# Reshaping a minibinder's interface with AF_0758

The starting design is a 92-residue minibinder modelled against AF_0758, an uncharacterized protein from Archaeoglobus fulgidus. All structures and outcomes here come from computed predictions, not from measurements.

Target sequence: NTMTEDMKRSVMSQSLEQSFKKIQYIIHSVSFGEVPSQAVEIELQGGTLTLDKSDPEFIVAFVNYTETNPSNLPCGRVPNSVPLCINLSTGRLYTACTHTGYNFSACTLNHTIGKIVYRYKDWFLTLEAGSVFSKYSNQDYSKLLYEPRILYNATLSTPGKRFLVMTIPLLDGELSIGGSGRFRFVLNEGNSNVSLISVSNLGQDFNDAYVILRGTENKDAWCRFFERSGDVFNTTLDDTKTSYRRCSNSENAMASIKLSNVHEIIVIFRQVLFST

Starting design: SDRYEIRVRTNDPWEARYIALEIQFLAYEMGYEVTIVIEGDEVRIRFRGDPDELEEFLDAIRYIAQRFAYRLARELGKPVPEITVTVHTEDS

A model of the two together, with the target as the first chain:
């Protein structure tokens, strides 16, 4: 007795999704320093698995809407940040600002964080920014399968202020495998950067803070995740100087959200290296 | 099912923030809904479950707290902090 083709696709997809959940866990275990390295075995079932180091970019930006020279911003308050001009409509970074609508001076934490992508025919699984997404090429939307390590459902006791902690893996190294059978790769510990930012005085030096994921194929799923977390993230998506965009027809494949009602932000970037 | 408040005492308010992230993710992975509040250097996790679920969650939290203390000491170049985990029943 053979399974129907629909049943075979269902078993395959469940198996690959569980493999990506294990990869997500292993990325965390290596990132958190529990082990320096760990091997992964995966059955690719005729698909391909590749590391793309070119996309996406993860940006945290502390913006001053009136300062025309980014170098005048006190970016020392944002450890490891760089004074740059950001276009809040596209997420692009420049050394100079013109303040032509969406271009603003900012202290930025910017990394190209990479992604791993499994592809089988019209089906894709992506791990990016510590999250796992499923997408079919004939659909305009993605499904968030496994959430990122972002603490967004917690408060400081008094006066009920909120804080945000984000751990973002930076994926590097080499991975390009495909075919049938069992394949093996290794994840290794890399470098880390920890940035601790108090946002309680933003109105003195910065008007707003933003989290931006640029170059993602999963912008709609990221946007739905941010909207579900609205107590921490500003769900009022448009104002005169900036916008959060519902992830639709943007040519830049960007998800962006203004941080609001947040007292403190901790961002941890942890490098994880793939090898075969 | 009973209401519990798990308290994780750290040595520094920044330690509390880091460990709260790990506890929230742990709760998510275990399928538990929790409410997290931080008071200074203490993480308070409100949890509803039966005693077996509580014991399982406590064991996991203690394990993570220990691993987190070692990581934090390494990252900051400081002595390994002492982290304690206690449980309190919220029902009066």

The binder's first helix lays Trp14, Arg17, Tyr18 and Leu21 across a largely hydrophobic target surface that includes Leu151, Phe163, Val165, Ile266 and Ile268. Its second strand forms backbone hydrogen bonds with target Thr155 and Ser157. Its second helix brings charged side chains up to target Glu34, Glu189 and Arg270.

## Trial 1: Arg17Tyr/Ile38Tyr/Arg67Asn/Arg74His/Glu75Trp

Arg17Tyr/Ile38Tyr/Arg67Asn/Arg74His/Glu75Trp is predicted to destabilize the complex relative to the start. Binder Arg17, Arg74 and Glu75 originally form salt bridges with target Glu264, Glu189 and Arg270, respectively. Removing those charges may be costly, as may enlarging binder Ile38 beside target Phe163, but the variant cannot be placed reliably enough to tell.

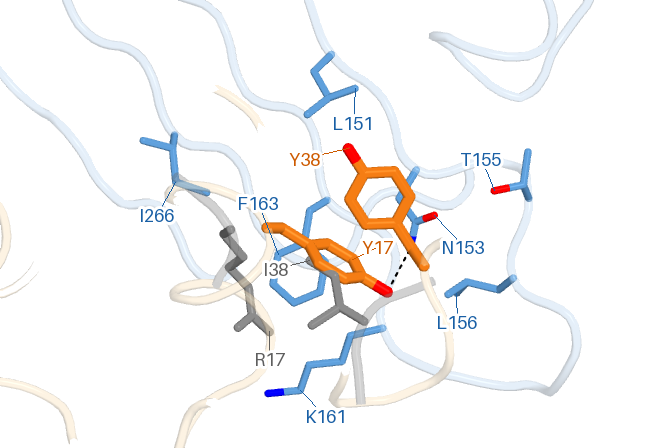
Arg17Tyr/Ile38Tyr near target Leu156, Phe163 and Ile266, with old side chains gray, new ones orange and target residues blue. The close-ups each come from a single predicted structure, whose polar contacts are dashed; some don't hold up in repeat predictions, and the text doesn't count them.

## Trial 2: Glu29Ser/Ala60Ser/Tyr70Glu

With Glu29Ser/Ala60Ser/Tyr70Glu, the modelled interaction is essentially unchanged. None of these helical positions holds a persistent contact with the target before or after, which probably explains the indifference. The starting design is kept.

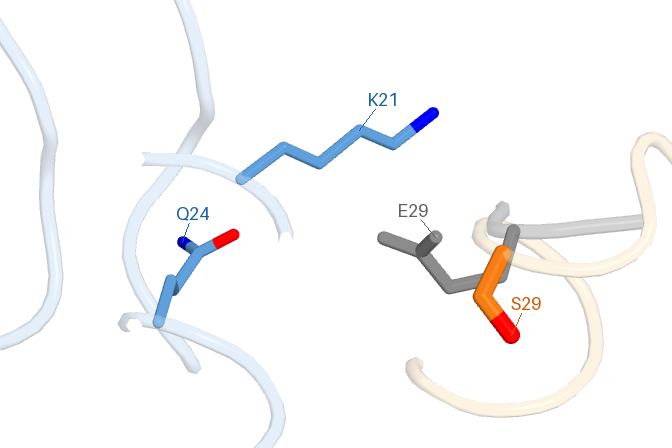
Glu29Ser with target Lys21 and Gln24.

## Trial 3: Trp14Glu/Ala20Trp/Val37Tyr/Arg74Thr

Trp14Glu/Ala20Trp/Val37Tyr/Arg74Thr makes the modelled interaction far weaker. Binder Trp14 normally rests against target Leu196, Glu264 and Ile266, so glutamate could face both hydrophobic neighbours and a like charge. Binder Ala20 only grazes target Leu151, but the gap may be too small for tryptophan. Both ideas are inferences, since the new arrangement is uncertain.

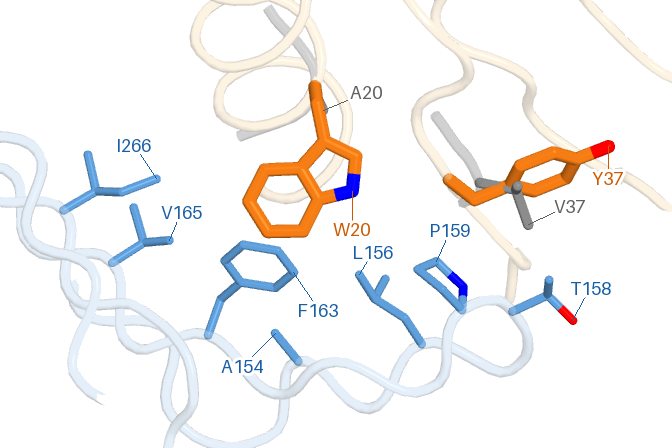
Ala20Trp/Val37Tyr near target Leu156, Phe163 and Val165, with the old binder laid onto the new pose.

## Trial 4: Trp14Leu/Tyr18Leu/Tyr70Lys/Arg74Trp/Glu75Arg

Trp14Leu/Tyr18Leu/Tyr70Lys/Arg74Trp/Glu75Arg is predicted to stabilize the complex. On the binder's second helix, position 74 gives up its salt bridge to target Glu189, and Arg71 and Arg75 take it over. These arginines also hydrogen-bond to the backbones of target Gly33 and Val30, respectively, perhaps outweighing the repulsion between binder Arg75 and target Arg270.

On the first helix, Leu18 preserves the contact with target Ile268, while the smaller Leu14 retains only target Ile266. Binder Lys70 and Trp74 make no lasting contact. No substitution can be credited alone, and the whole set is carried forward as the best design so far.

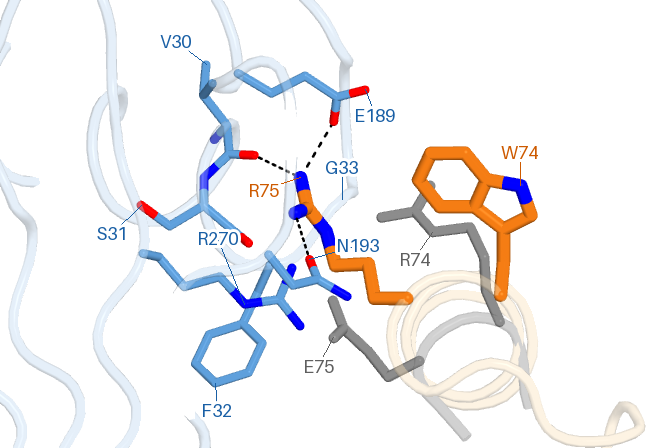
Glu75Arg/Arg74Trp with target Val30, Glu189 and Arg270.

## Trial 5: Leu21Phe/Phe25Tyr/Thr35Glu

After Leu21Phe/Phe25Tyr/Thr35Glu, the modelled interaction is much weaker than in the best design so far. Binder Leu21 had nestled against target Arg149, Ile150 and Leu151, where a rigid ring may not fit. Binder Phe25 had also leaned on that arginine, while Thr35 had no regular partner. Without a trustworthy placement of the variant, the cause stays open.

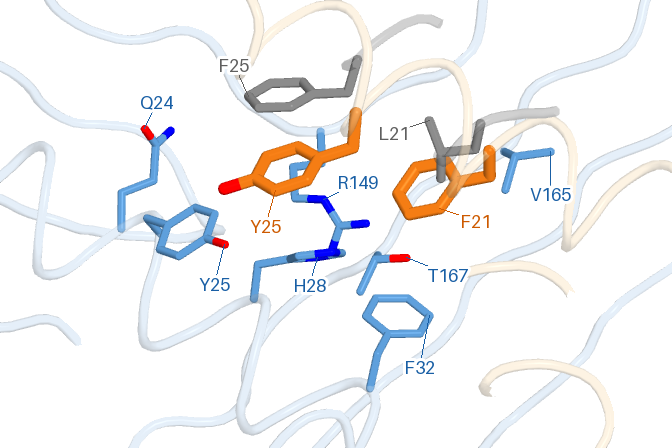
Leu21Phe/Phe25Tyr with target His28, Arg149 and Val165.

## Trial 6: Gln24Leu/Val37Tyr

Gln24Leu/Val37Tyr is predicted to destabilize the complex. Binder Gln24, on the first helix, hydrogen-bonds to the backbone of target Ile150, which a leucine side chain cannot do. Tyrosine also adds bulk where the binder's strand meets target Ser157. Either could matter, though the new contacts are unresolved.

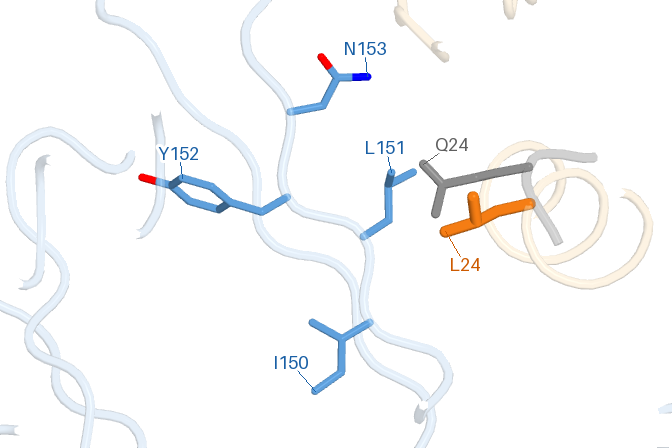
Gln24Leu beside target Ile150, Leu151, Tyr152 and Asn153.

## Trial 7: Ile38Thr/Arg71His

With Ile38Thr/Arg71His, the modelled interaction gets weaker, and no dependable arrangement emerges. Threonine offers less hydrophobic surface than binder Ile38 presented to target Phe163. Histidine, shorter and mostly neutral, probably cannot reproduce binder Arg71's bonds to target Gly33 and Glu189. The trial 4 design remains the best design so far.

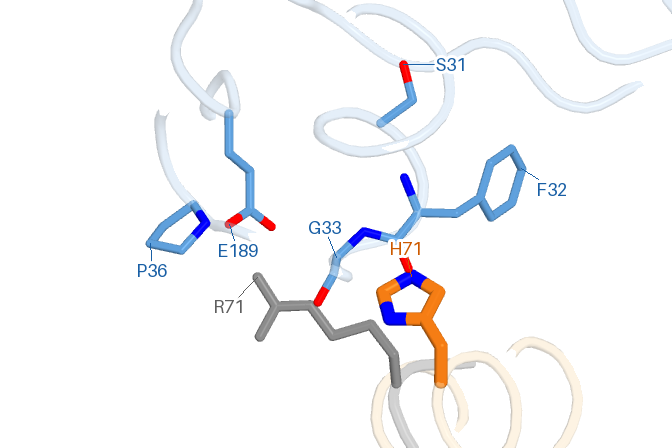
Arg71His with target Phe32, Gly33 and Glu189.

## Trial 8: Leu14Trp/Glu15Leu/Phe25Tyr

With Leu14Trp/Glu15Leu/Phe25Tyr, the modelled interaction gets stronger. Binder Phe25 touched only target Arg149, whereas Tyr25 lies along the target loop from Glu147 to Arg149 and hydrogen-bonds to target Lys21, Gln24 and the Glu147 backbone. A ring tipped with a hydroxyl seems well suited to this polar spot. Since trial 5 also contained Tyr25, its other substitutions now look the likelier culprits.

Restored binder Trp14 regains target Leu196, and binder Leu21 reaches target Val165 and Met166. Binder Leu15 has no steady partner, and Arg71 loses its salt bridge to target Glu189. All three substitutions are carried forward, their individual shares unknown.

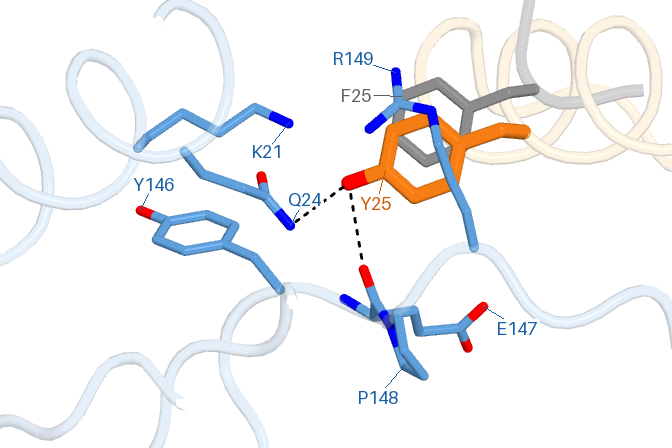
Phe25Tyr with target Lys21, Gln24, Glu147 and Arg149.

## Trial 9: Leu18Ile/Ala20Trp/Val34Tyr

Leu18Ile/Ala20Trp/Val34Tyr is predicted to destabilize the complex severely. Binder Leu18 had rested on target Ile268, and the backbone of binder Val34, in a loop, had bonded to target Asn153. The new contacts cannot be read with confidence. Ala20Trp also featured in trial 3, suggesting crowding near target Leu151, although neither trial isolates it.

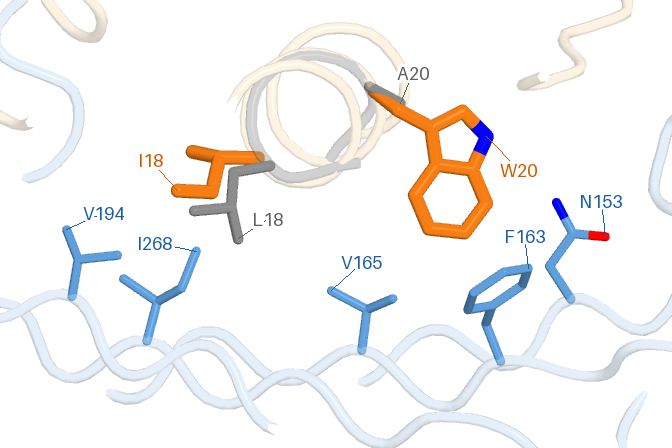
Leu18Ile/Ala20Trp near target Phe163, Val165 and Ile268, with the old binder superimposed on the new pose.

## Trial 10: Leu21Gln/Gln24Leu/Val34Tyr/Arg71Leu

Leu21Gln/Gln24Leu/Val34Tyr/Arg71Leu leaves the modelled interaction far weaker and the binder's position uncertain. Mismatched polarity is a plausible reason. Binder position 21 turns polar beside target Leu151, Val165 and Met166, while position 24 loses the amide that bonded to the target backbone at Ile150, Tyr152 and Asn153. Leucine also cannot keep binder Arg71's salt bridge to target Glu34. The trial 8 design is retained.

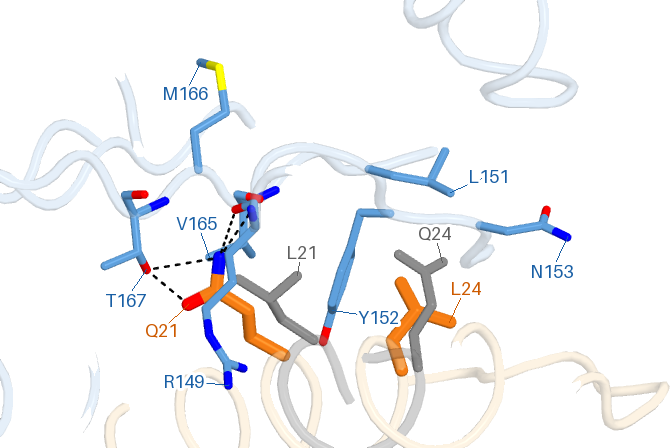
Leu21Gln/Gln24Leu with target Leu151, Tyr152, Val165 and Met166.

## Trial 11: Leu15Ala/Trp74Arg/Arg75Trp/Val80Thr

Leu15Ala/Trp74Arg/Arg75Trp/Val80Thr is predicted to stabilize the complex slightly. Binder Arg75 had paired with target Glu189 but sat near the like charge of target Arg270. Trp75 instead settles against target Phe32, Leu196 and Ile268, and trading a salt bridge for hydrophobic burial may yield a small net gain. Binder positions 15, 74 and 80 make no consistent contact in either form, and binder Gln24 loses its bond to target Asn153. This becomes the best design so far.

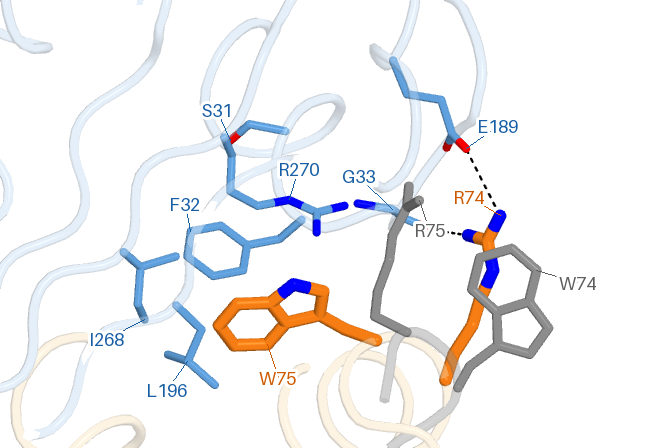
Arg75Trp/Trp74Arg with target Phe32, Leu196, Ile268 and Arg270.

## Trial 12: Tyr25Trp

Tyr25Trp alone makes the modelled interaction far weaker. Tryptophan still touches target Gln24 and Arg149, but the hydrogen bonds to target Gln24 and Glu147 vanish, along with the packing against Glu147 and Pro148. Nearby, binder Tyr28 loses its own bond to target Glu147. Contacts gained elsewhere evidently do not compensate, which suggests that this site depends on tyrosine's size and hydroxyl. Tyr25 stays.

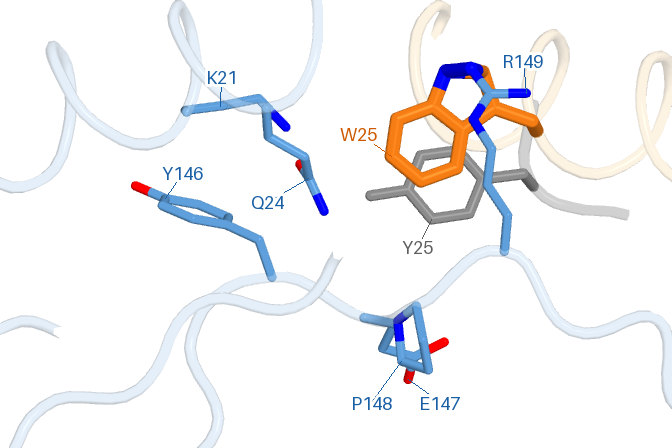
Tyr25Trp with target Gln24, Glu147, Pro148 and Arg149.

## Trial 13: Gln24Val/Tyr28Asn

Gln24Val/Tyr28Asn is predicted to destabilize the complex. Binder Val24 keeps target Leu151 but loses Tyr152, and the short Asn28 only brushes target Glu147, which Tyr28 had both covered and hydrogen-bonded. Binder Tyr25 also lets go of that glutamate, so these first-helix residues may support one another along the target loop. Neither substitution is kept.

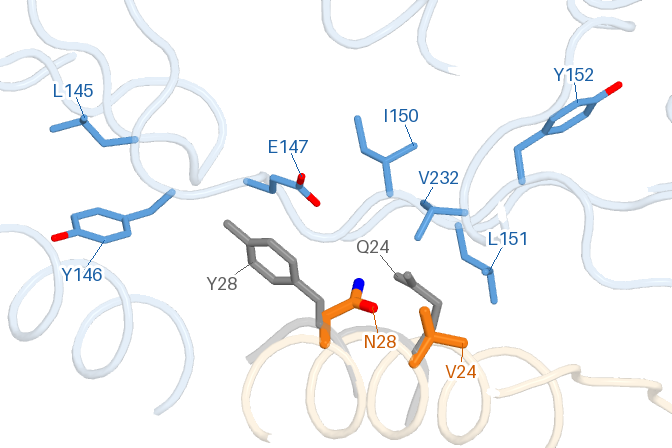
Gln24Val/Tyr28Asn with target Glu147, Leu151 and Tyr152.

## Trial 14: Arg74Trp/Trp75Tyr

Arg74Trp/Trp75Tyr leaves the predicted stability about the same. Binder Tyr75 exchanges tryptophan's partners for target Val194 and Arg270, while binder Trp74 skims target Phe32 and Gly33. New hydrogen bonds to target Asn153 and Glu34 may offset losses such as binder Glu22's salt bridge to target Arg149. The pair is not carried forward.

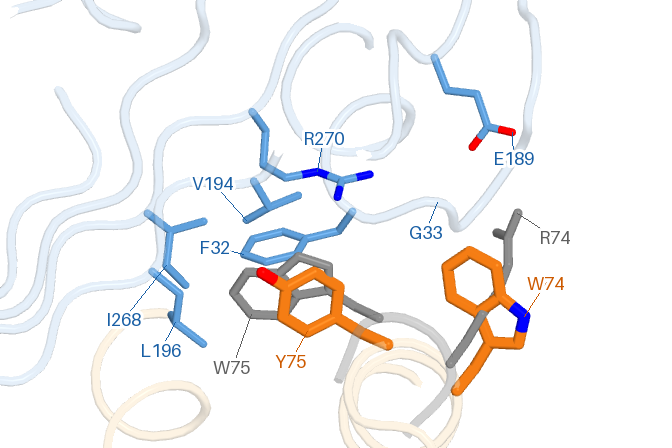
Trp75Tyr/Arg74Trp with target Phe32, Val194 and Arg270.

## The final design

The overall best is the trial 11 design, which differs from the start by Glu15Ala/Tyr18Leu/Phe25Tyr/Tyr70Lys/Glu75Trp/Val80Thr. Its modelled interaction is far stronger than the starting one, and its interface is predicted with moderate confidence.

Final design: SDRYEIRVRTNDPWAARLIALEIQYLAYEMGYEVTIVIEGDEVRIRFRGDPDELEEFLDAIRYIAQRFAKRLARWLGKPTPEITVTVHTEDS

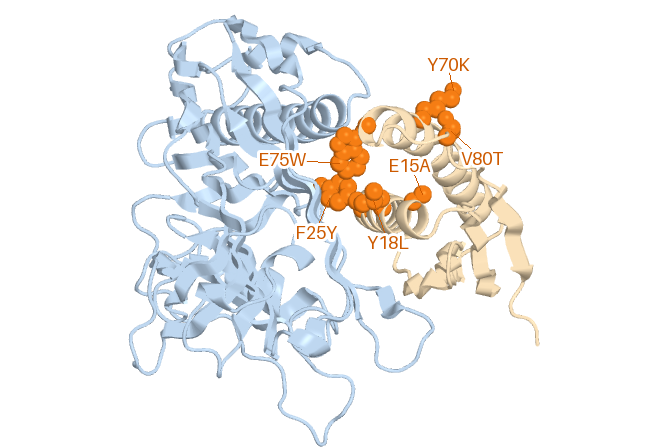
The whole final complex, with the target pale blue, the binder pale orange and side chains that differ from the start as orange spheres.

## What this target wants from a binder

The predictions favor a first helix with a hydrophobic face: Trp14, Leu18 and Leu21 cover target Leu196, Ile268 and the patch around Leu151 and Val165. Alongside, binder Arg17, Glu22 and Glu29 pair with target Glu264, Arg149 and Lys21. Toward the target's 147–153 loop, the favored side chains can both pack and hydrogen-bond, namely binder Gln24, Tyr25 and Tyr28. The clearest evidence is for tyrosine over tryptophan at 25.

The models also favor keeping the binder's strand paired with target Thr155 and Ser157, with hydrophobic Ile38 against target Phe163. On the second helix they favor retaining Arg71, while position 75 accommodates tryptophan or tyrosine and position 74 appears tolerant.

Beyond Tyr25Trp, they discourage bulky aromatics at binder positions 20, 34 and 37, an aromatic or polar residue at 21 or 38, and a purely hydrophobic one at 24. These warnings are tentative, because each substitution was tried only alongside others.